# Mutating a minibinder against an EF-hand protein

The target is a eukaryotic EF-hand domain-containing protein.

Target sequence: MNRLSADQISEFQEAFCLFDKDGDGCITLEELATVIRSLGQYPTEEELKDMIREVDINGNGTIEFTEFLNLMARKMKESDAEEELREAFKVFDKDQNGYISATELRNVMINLGEKMTDEEVLQMIKEADTDGDGQVNFEEFSRMMMAV

Starting minibinder: PSKEELFEEFVEKYYELEDKFFEKTGKLTKHDLKKLEKTDSEEEKYKIFKQWLFRFAVYYIIFVIEYIKLYEDYVRKQ

Backbone model:
């Protein structure tokens, strides 16, 4: 969903226009990082490379404002999804210790009417549990949700 | 804004939440049905079902959290 408020569009327009030297509605790929940072966003170098790859469809080394808006809408949607997952994680993490235990995961599945053995719970955790302690931190939880 | 306008706004935002929930769970279900078609083992089918149920539960929890926030905002504006 590419939803942006009118206020957000206006803010992005102002930032974009600062770097649109010719007033032709385009900026260079080199200027993209500067525009994003002027909006208070600080992507990693890998994230920036992915963004450039996503928007350089024409291969002309420039980005139109519409393409920039679509990029920003996608990135803001991804940030909203993370916030939603953090709130859901807190529901599972009843101890508020930053980890979902096998017991907590089993309890969720029981409430859904499905009984699970210890082995089944551990199997569900296995793909996300990189340290092998039988608990799931938020990054592992998020990975379980995004494996689709 | 009138009480009628506030209620209409609340209802509109509720349908947006409902559409989001059905969109996410619909995509999840379609994806997992395709996995089931490729799987012959009843044991593997059951594992796919349990993963689907877990993800569905997470989306449902998110929907409930967002609904509670929407309702509290609506009550606050009264």
């Amino acid at each position: 969903m590419n939803r942006l408020s009118a206020d957000q569009i206006s803010e992005f327009q102002e930032a974009f226009c600062l770097f649109d030297k010719d007033g032709d509605g385009c900026i260079t790929l080199e200027e993209l990082a500067t525009v994003i940072r002027s909006l208070g966003q600080y992507p990693t170098e890998e994230e920036l490379k992915d963004m450039i790859r996503e928007v350089d469809i024409n291969g002309n080394g420039t980005i139109e404002f519409t393409e920039f808006l679509n990029l920003m809408a996608r990135k803001m949607k991804e940030s909203d999804a993370e916030e939603e997952l953090r709130e859901a994680f807190k529901v599972f993490d009843k101890d508020q210790n930053g980890y979902i235990s096998a017991t907590e995961l089993r309890n969720v599945m029981i409430n859904l009417g499905e009984k699970m053995t210890d082995e089944e719970v551990l199997q569900m955790i296995k793909e996300a549990d990189t340290d092998g302690d039988g608990q799931v931190n938020f990054e592992e939880f998020s990975r379980m949700m995004m494996a689709v | 804004p009138s009480k009628e306008e506030l209620f209409e706004e609340f209802v509109e935002k509720y349908y947006e939440l409902e559409d989001k929930f059905f969109e996410k769970t619909g995509k999840l279900t379609k994806h997992d049905l395709k996995k089931l078609e490729k799987t012959d083992s009843e044991e593997e089918k059951y594992k796919i079902f349990k993963q689907w149920l877990f993800r569905f539960a997470v989306y449902y929890i998110i929907f409930v959290i967002e609904y509670i926030k929407l309702y509290e905002d609506y009550v606050r504006k009264q």

All structures and binding outcomes here are computational predictions, and none has been measured.

1. The first mutant changes the binder's Lys20 to Ile and His31 to Tyr, both in helix 1. Predicted affinity stays about the same. Ile20 gives up a salt bridge to target Glu84, while Tyr31 keeps the histidine's contact with target Val148 and also reaches Ala147. The two effects may cancel, or both may be small. The starting design remains the parent, the best design so far and the base for the next mutant.

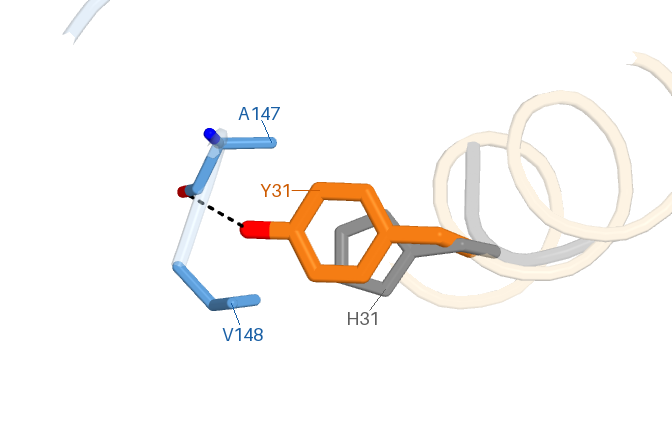
His31 to Tyr near target Ala147 and Val148, with the old binder laid onto the new pose, the old side chain in gray, the new one in orange and target residues in blue. In every panel, a dashed line is a polar contact in that particular model; the description keeps to bonds found in a majority of the models.

2. Mutating Glu16 to Ser and Ile61 to Gly gives a predicted loss. In the parent, Glu16 has no lasting contact with the target, but Ile61, in helix 2, rests against target Ala88, Val91 and Phe92. The mutant cannot be placed reliably, so its contacts are unknown. Glycine is the likelier culprit, since it removes a hydrophobic side chain and tends to loosen a helix. Neither mutation is kept.

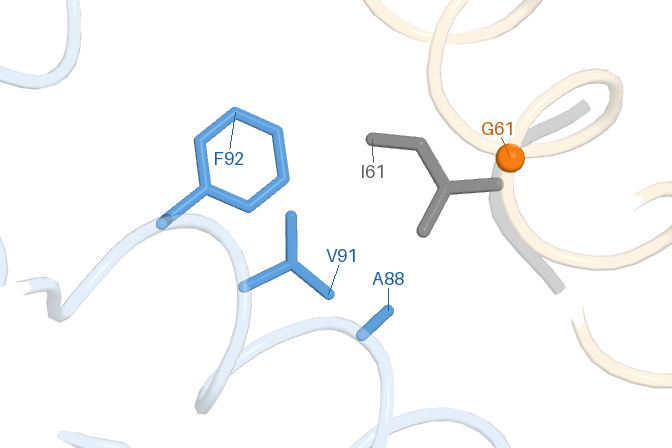
Ile61 to Gly, laid onto the parent's pose beside target Ala88, Val91 and Phe92.

3. Phe54 to Trp, alone in helix 2, brings a large predicted gain. The phenylalanine sits in a hydrophobic pocket formed by target Phe92, Leu105, Met109, Met124, Phe141 and Met144. Tryptophan leaves Met109 and Phe141, keeps the others and extends to Ile125 and Ala128. Nearby, binder Tyr46 settles against target Glu120, and binder Lys47 meets target Gln123. The larger ring may fill the pocket better in this particular parent. This mutant becomes the new parent.

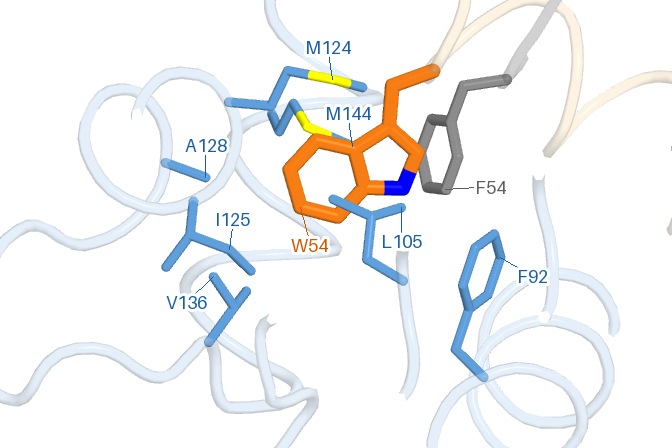
Phe54 to Trp among target Phe92, Leu105, Met124, Ile125, Ala128, Val136 and Met144.

4. With Leu28 to Phe and Ile62 to Tyr, predicted affinity falls sharply. The parent's Leu28, in helix 1, touches target Val148, and its Ile62, in helix 2, lies against target Glu84 and Ala88. No dependable bound structure emerges for the mutant. An aromatic ring may be too bulky at either site, but their effects cannot be separated. The parent stays.

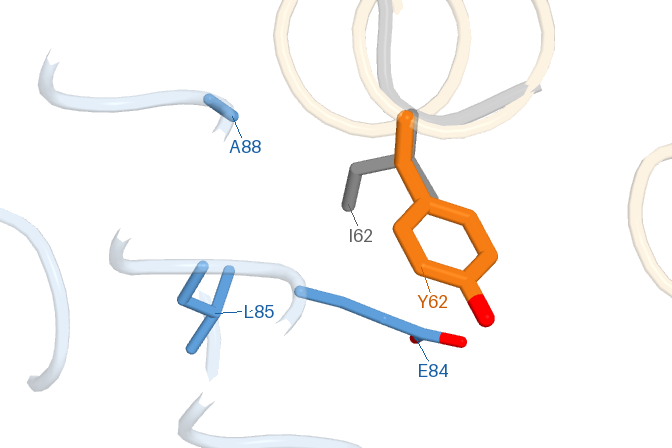
Ile62 to Tyr, laid onto the parent's pose near target Glu84, Leu85 and Ala88.

5. Changing Ile61 to Leu is expected to hurt binding. Leucine still meets target Val91 and Phe92 but loses Ala88. The two side chains have the same size and similar hydrophobicity, differing in where they branch, so this patch of the target appears sensitive to shape. Ile61 is retained.

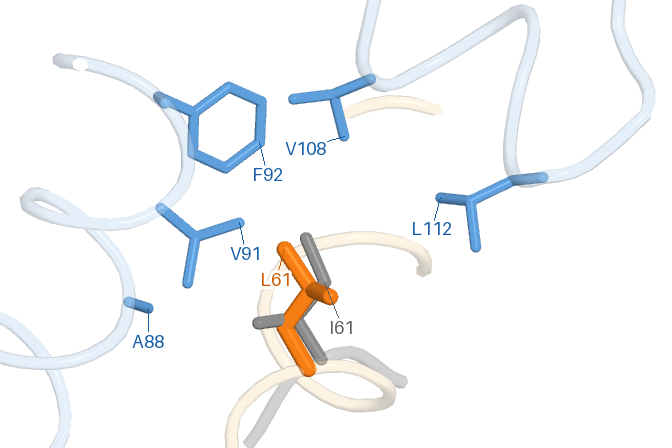
Ile61 to Leu beside target Ala88, Val91, Phe92, Val108 and Leu112.

6. Lys24 to Arg and Lys50 to Leu together are predicted to stabilize the complex. In helix 1, Arg24 forms a salt bridge with target Glu84, where the parent's lysine has no steady partner. In helix 2, Lys50 lies against target Glu120 and Met124, whereas Leu50 meets Gln123, Met124 and Glu127. Target Met124 also gains a contact with binder Leu53 and a backbone hydrogen bond from binder Trp54. Leucine plausibly suits the nonpolar methionine better than a charged side chain does, though this mutant alone cannot assign the credit. Both mutations are carried forward.

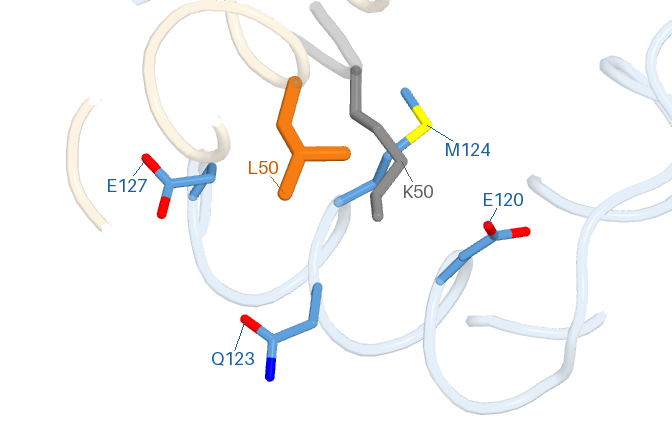
Lys50 to Leu next to target Glu120, Gln123, Met124 and Glu127.

7. Pairing Leu50 to Tyr with Val58 to Leu produces a large predicted loss. Tyr50 touches the same target residues as the leucine it replaces. Further along helix 2, Val58 fits against target Phe92, Phe141 and Met145, while Leu58 keeps only Met145 and picks up Leu85. Binder Leu53 and Ala57 also come away from target Met109, which suggests that the added bulk changes how the helix sits. The parent is unchanged.

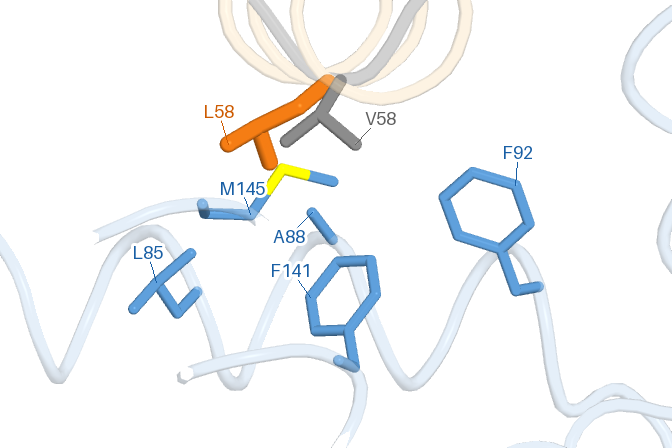
Val58 to Leu among target Leu85, Ala88, Phe92, Phe141 and Met145.

8. Leu53 to Phe and Ile61 to Met are predicted to destabilize the complex substantially. Phe53, in helix 2, keeps the leucine's contacts with target Met109, Met116 and Met124 and adds Glu114. Met61 holds on to target Val91 but loses Ala88 and Phe92. The lost contacts point to the flexible methionine as a poor substitute for isoleucine, although the new ring could carry a cost too. Both mutations are dropped.

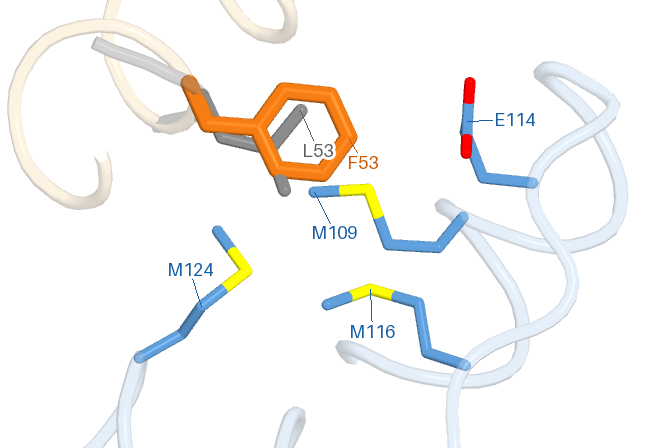
Leu53 to Phe near target Met109, Glu114, Met116 and Met124.

9. The next mutant carries Tyr46 to His and Arg55 to Pro, both in helix 2, and predicted affinity hardly moves. His46 exchanges a contact with target Gln123 for a hydrogen bond to Glu120. Pro55 stays against target Met145 and Val148 but loses the arginine's hydrogen bond to the backbone of Met144. Proline usually disrupts a helix, and the contacts do not explain why it is tolerated here. Neither change is adopted.

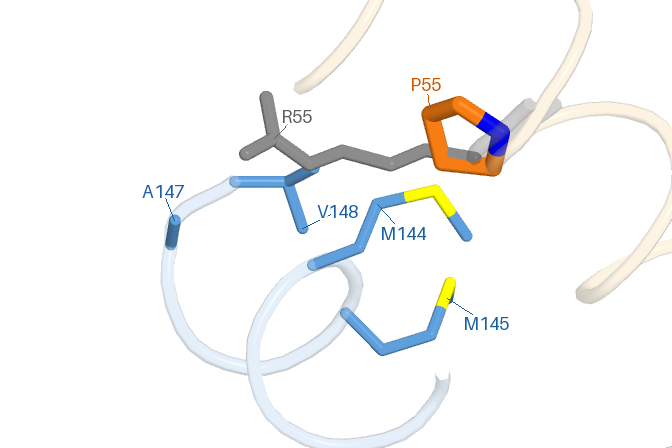
Arg55 to Pro beside target Met144, Met145, Ala147 and Val148.

10. Combining Leu28 to Arg with Ile61 to Phe is expected to hurt binding badly. The parent's Leu28 only grazes target Val148, whereas its Ile61 is seated on target Ala88, Val91 and Phe92. The mutant's position on the target is too uncertain to read contacts from. A ring that crowds the isoleucine's site would fit the other results at position 61, but the new arginine may contribute. The parent stands.

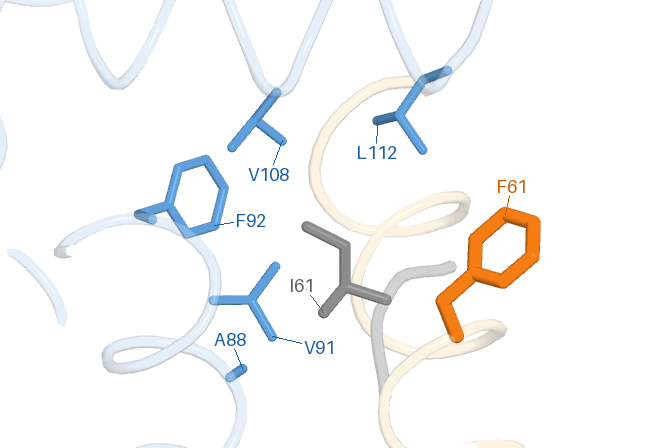
Ile61 to Phe, laid onto the parent's pose among target Ala88, Val91, Phe92, Val108 and Leu112.

11. When Tyr46 to His comes with Val58 to Glu, predicted affinity falls steeply. His46 makes a hydrogen bond to target Gln123, which the tyrosine also touches. Glu58 loses target Phe92 and puts a negative charge against hydrophobic Phe141 and Met145, close to the target's similarly charged Glu84. Since His46 also appears in the neutral mutant 9, the glutamate is the more likely cause. The mutant is set aside.

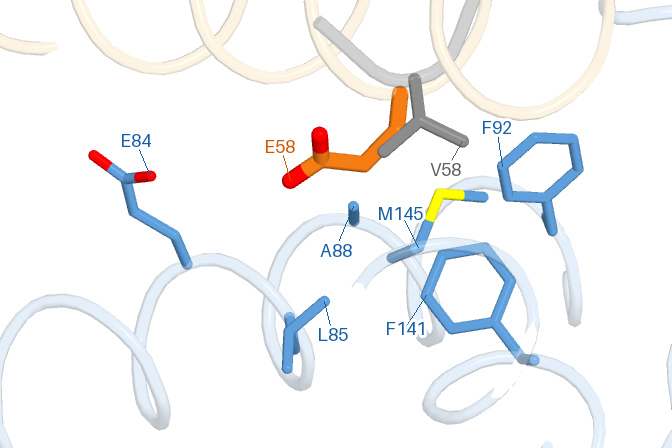
Val58 to Glu near target Glu84, Leu85, Ala88, Phe92, Phe141 and Met145.

12. Val58 to Leu, now on its own, gives a large predicted loss. Leucine keeps target Phe141 and Met145 but trades Phe92 for Leu85. As in mutants 7 and 11, binder Leu53 loses target Met109 and Met116, and binder Ala57 loses Met109 too. The repeated pattern suggests that a longer side chain at position 58 shifts the neighboring turn of the helix off the target. One extra carbon is enough, so Val58 stays.

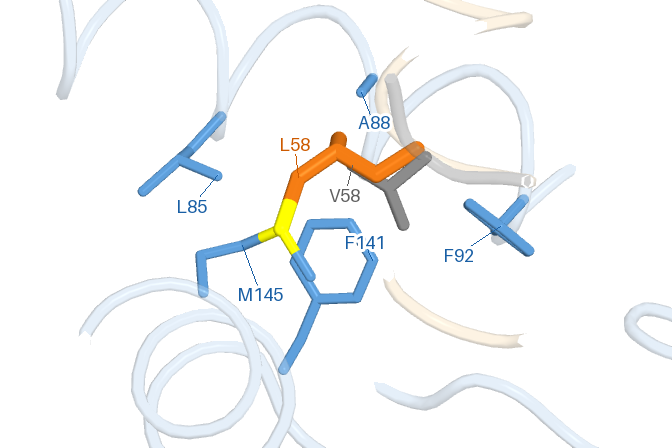
Val58 to Leu with target Leu85, Ala88, Phe92, Phe141 and Met145.

13. Glu66 to Lys, a charge reversal in helix 2, leaves predicted affinity essentially level. The glutamate sits near the negative charge of target Glu84, and lysine turns that pairing into a salt bridge. However, binder Lys20 loses its own bridge to the same residue, and binder Ile65 loses target Val91. The new bridge may simply replace the old one. The parent keeps Glu66.

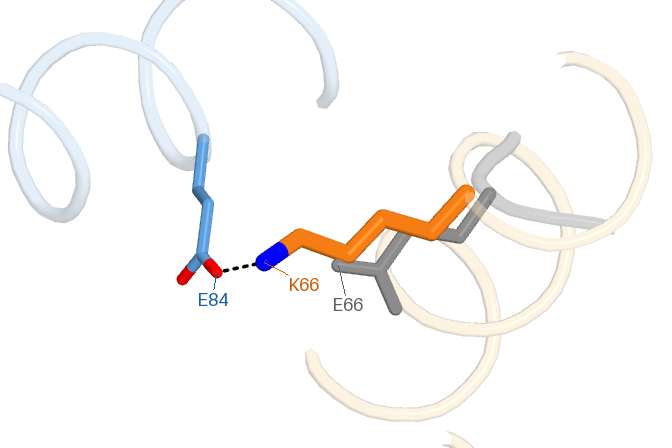
Glu66 to Lys beside target Glu84.

14. With Arg24 to Asn and Trp54 to Phe, predicted affinity rises. Asn24 gives up the salt bridge to target Glu84. Phe54 keeps target Phe92, Leu105, Met124 and Met144 but loses Ala128, Phe141 and the hydrogen bond to the Met124 backbone. Elsewhere, binder Tyr46 gains a hydrogen bond to target Glu120, and binder Lys47 moves from target Glu127 to Gln123. These contacts do not clearly explain the gain. Tryptophan is favored in mutant 3, where the residue one turn away is Lys50, so the preferred ring may depend on that neighbor. This mutant becomes the parent.

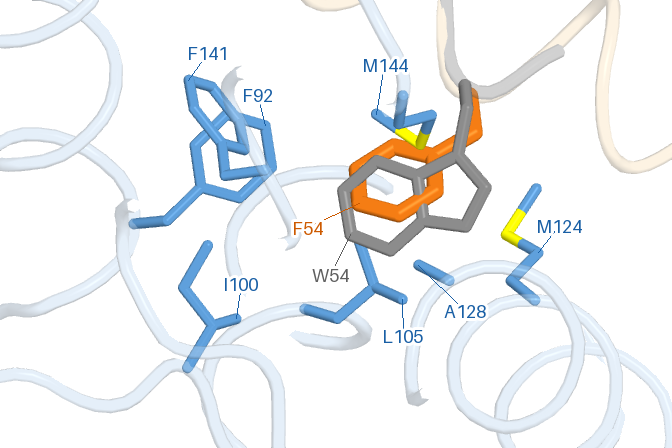
Trp54 to Phe among target Phe92, Ile100, Leu105, Met124, Ala128, Phe141 and Met144.

15. Reverting Asn24 to Arg makes no appreciable difference to predicted binding. Arginine restores the salt bridge to target Glu84, where asparagine has no stable contact, so that bridge seems to be worth little. By inference, Phe54 is the likelier source of the gain in mutant 14, and Leu50 of the gain in mutant 6. The parent keeps Asn24.

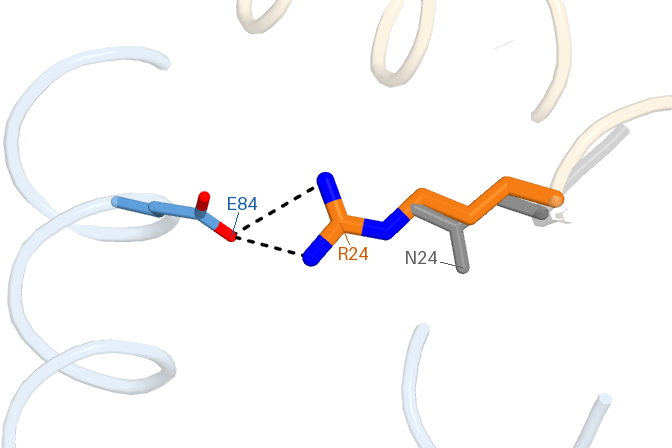
Asn24 to Arg next to target Glu84.

16. Lys20 to Thr with Leu50 to Lys is predicted to destabilize the complex severely. In the parent, Lys20 forms a salt bridge with target Glu84, and Leu50 covers target Glu120, Gln123 and Met124. The mutant yields no trustworthy bound arrangement. Losing Lys20 is tolerated in mutant 1, so suspicion falls on the return of a charged side chain beside target Met124. Neither mutation is kept.

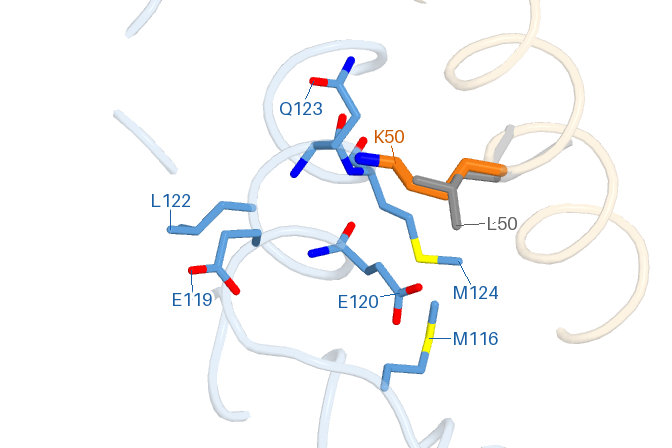
Leu50 to Lys, laid onto the parent's pose near target Met116, Glu119, Glu120, Leu122, Gln123 and Met124.

The best design overall is mutant 14, which has a confidently modelled interface and a large predicted gain over the start. Because position 54 returns to phenylalanine, its only net mutations are Lys24 to Asn and Lys50 to Leu.

Final minibinder: PSKEELFEEFVEKYYELEDKFFENTGKLTKHDLKKLEKTDSEEEKYKIFLQWLFRFAVYYIIFVIEYIKLYEDYVRKQ

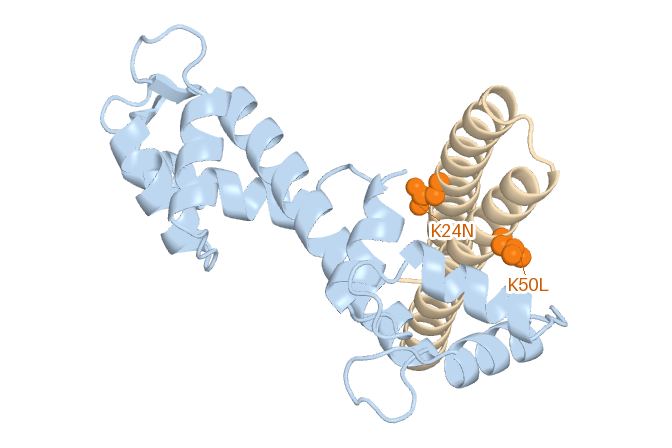
The whole final complex, with the target in pale blue, the binder in pale orange and the side chains that differ from the start as orange spheres.

For this target, the predictions favor a helix with a closely fitted hydrophobic face, carried by binder positions 50, 53, 54, 58 and 61. Leucine appears preferable to lysine at 50, beside target Met124, even with acidic target residues nearby. Leucine at 53 covers target Met109, Met116 and Met124. Position 54 places an aromatic ring in the pocket around target Phe92 and Leu105, with tryptophan favored alongside Lys50 and phenylalanine apparently favored alongside Leu50. Valine at 58 and isoleucine at 61 look the most exacting, since even leucine lowers predicted affinity at either site.

The predictions argue against extra length or charge at 58, against replacing the isoleucine at 61, and, less certainly, against bulky rings at 28 and 62, which are only tested in double mutants. Extra salt bridges to target Glu84 bring little predicted benefit. The favored binder matches the shape of the target's hydrophobic surface and extends its nonpolar face over target Met124.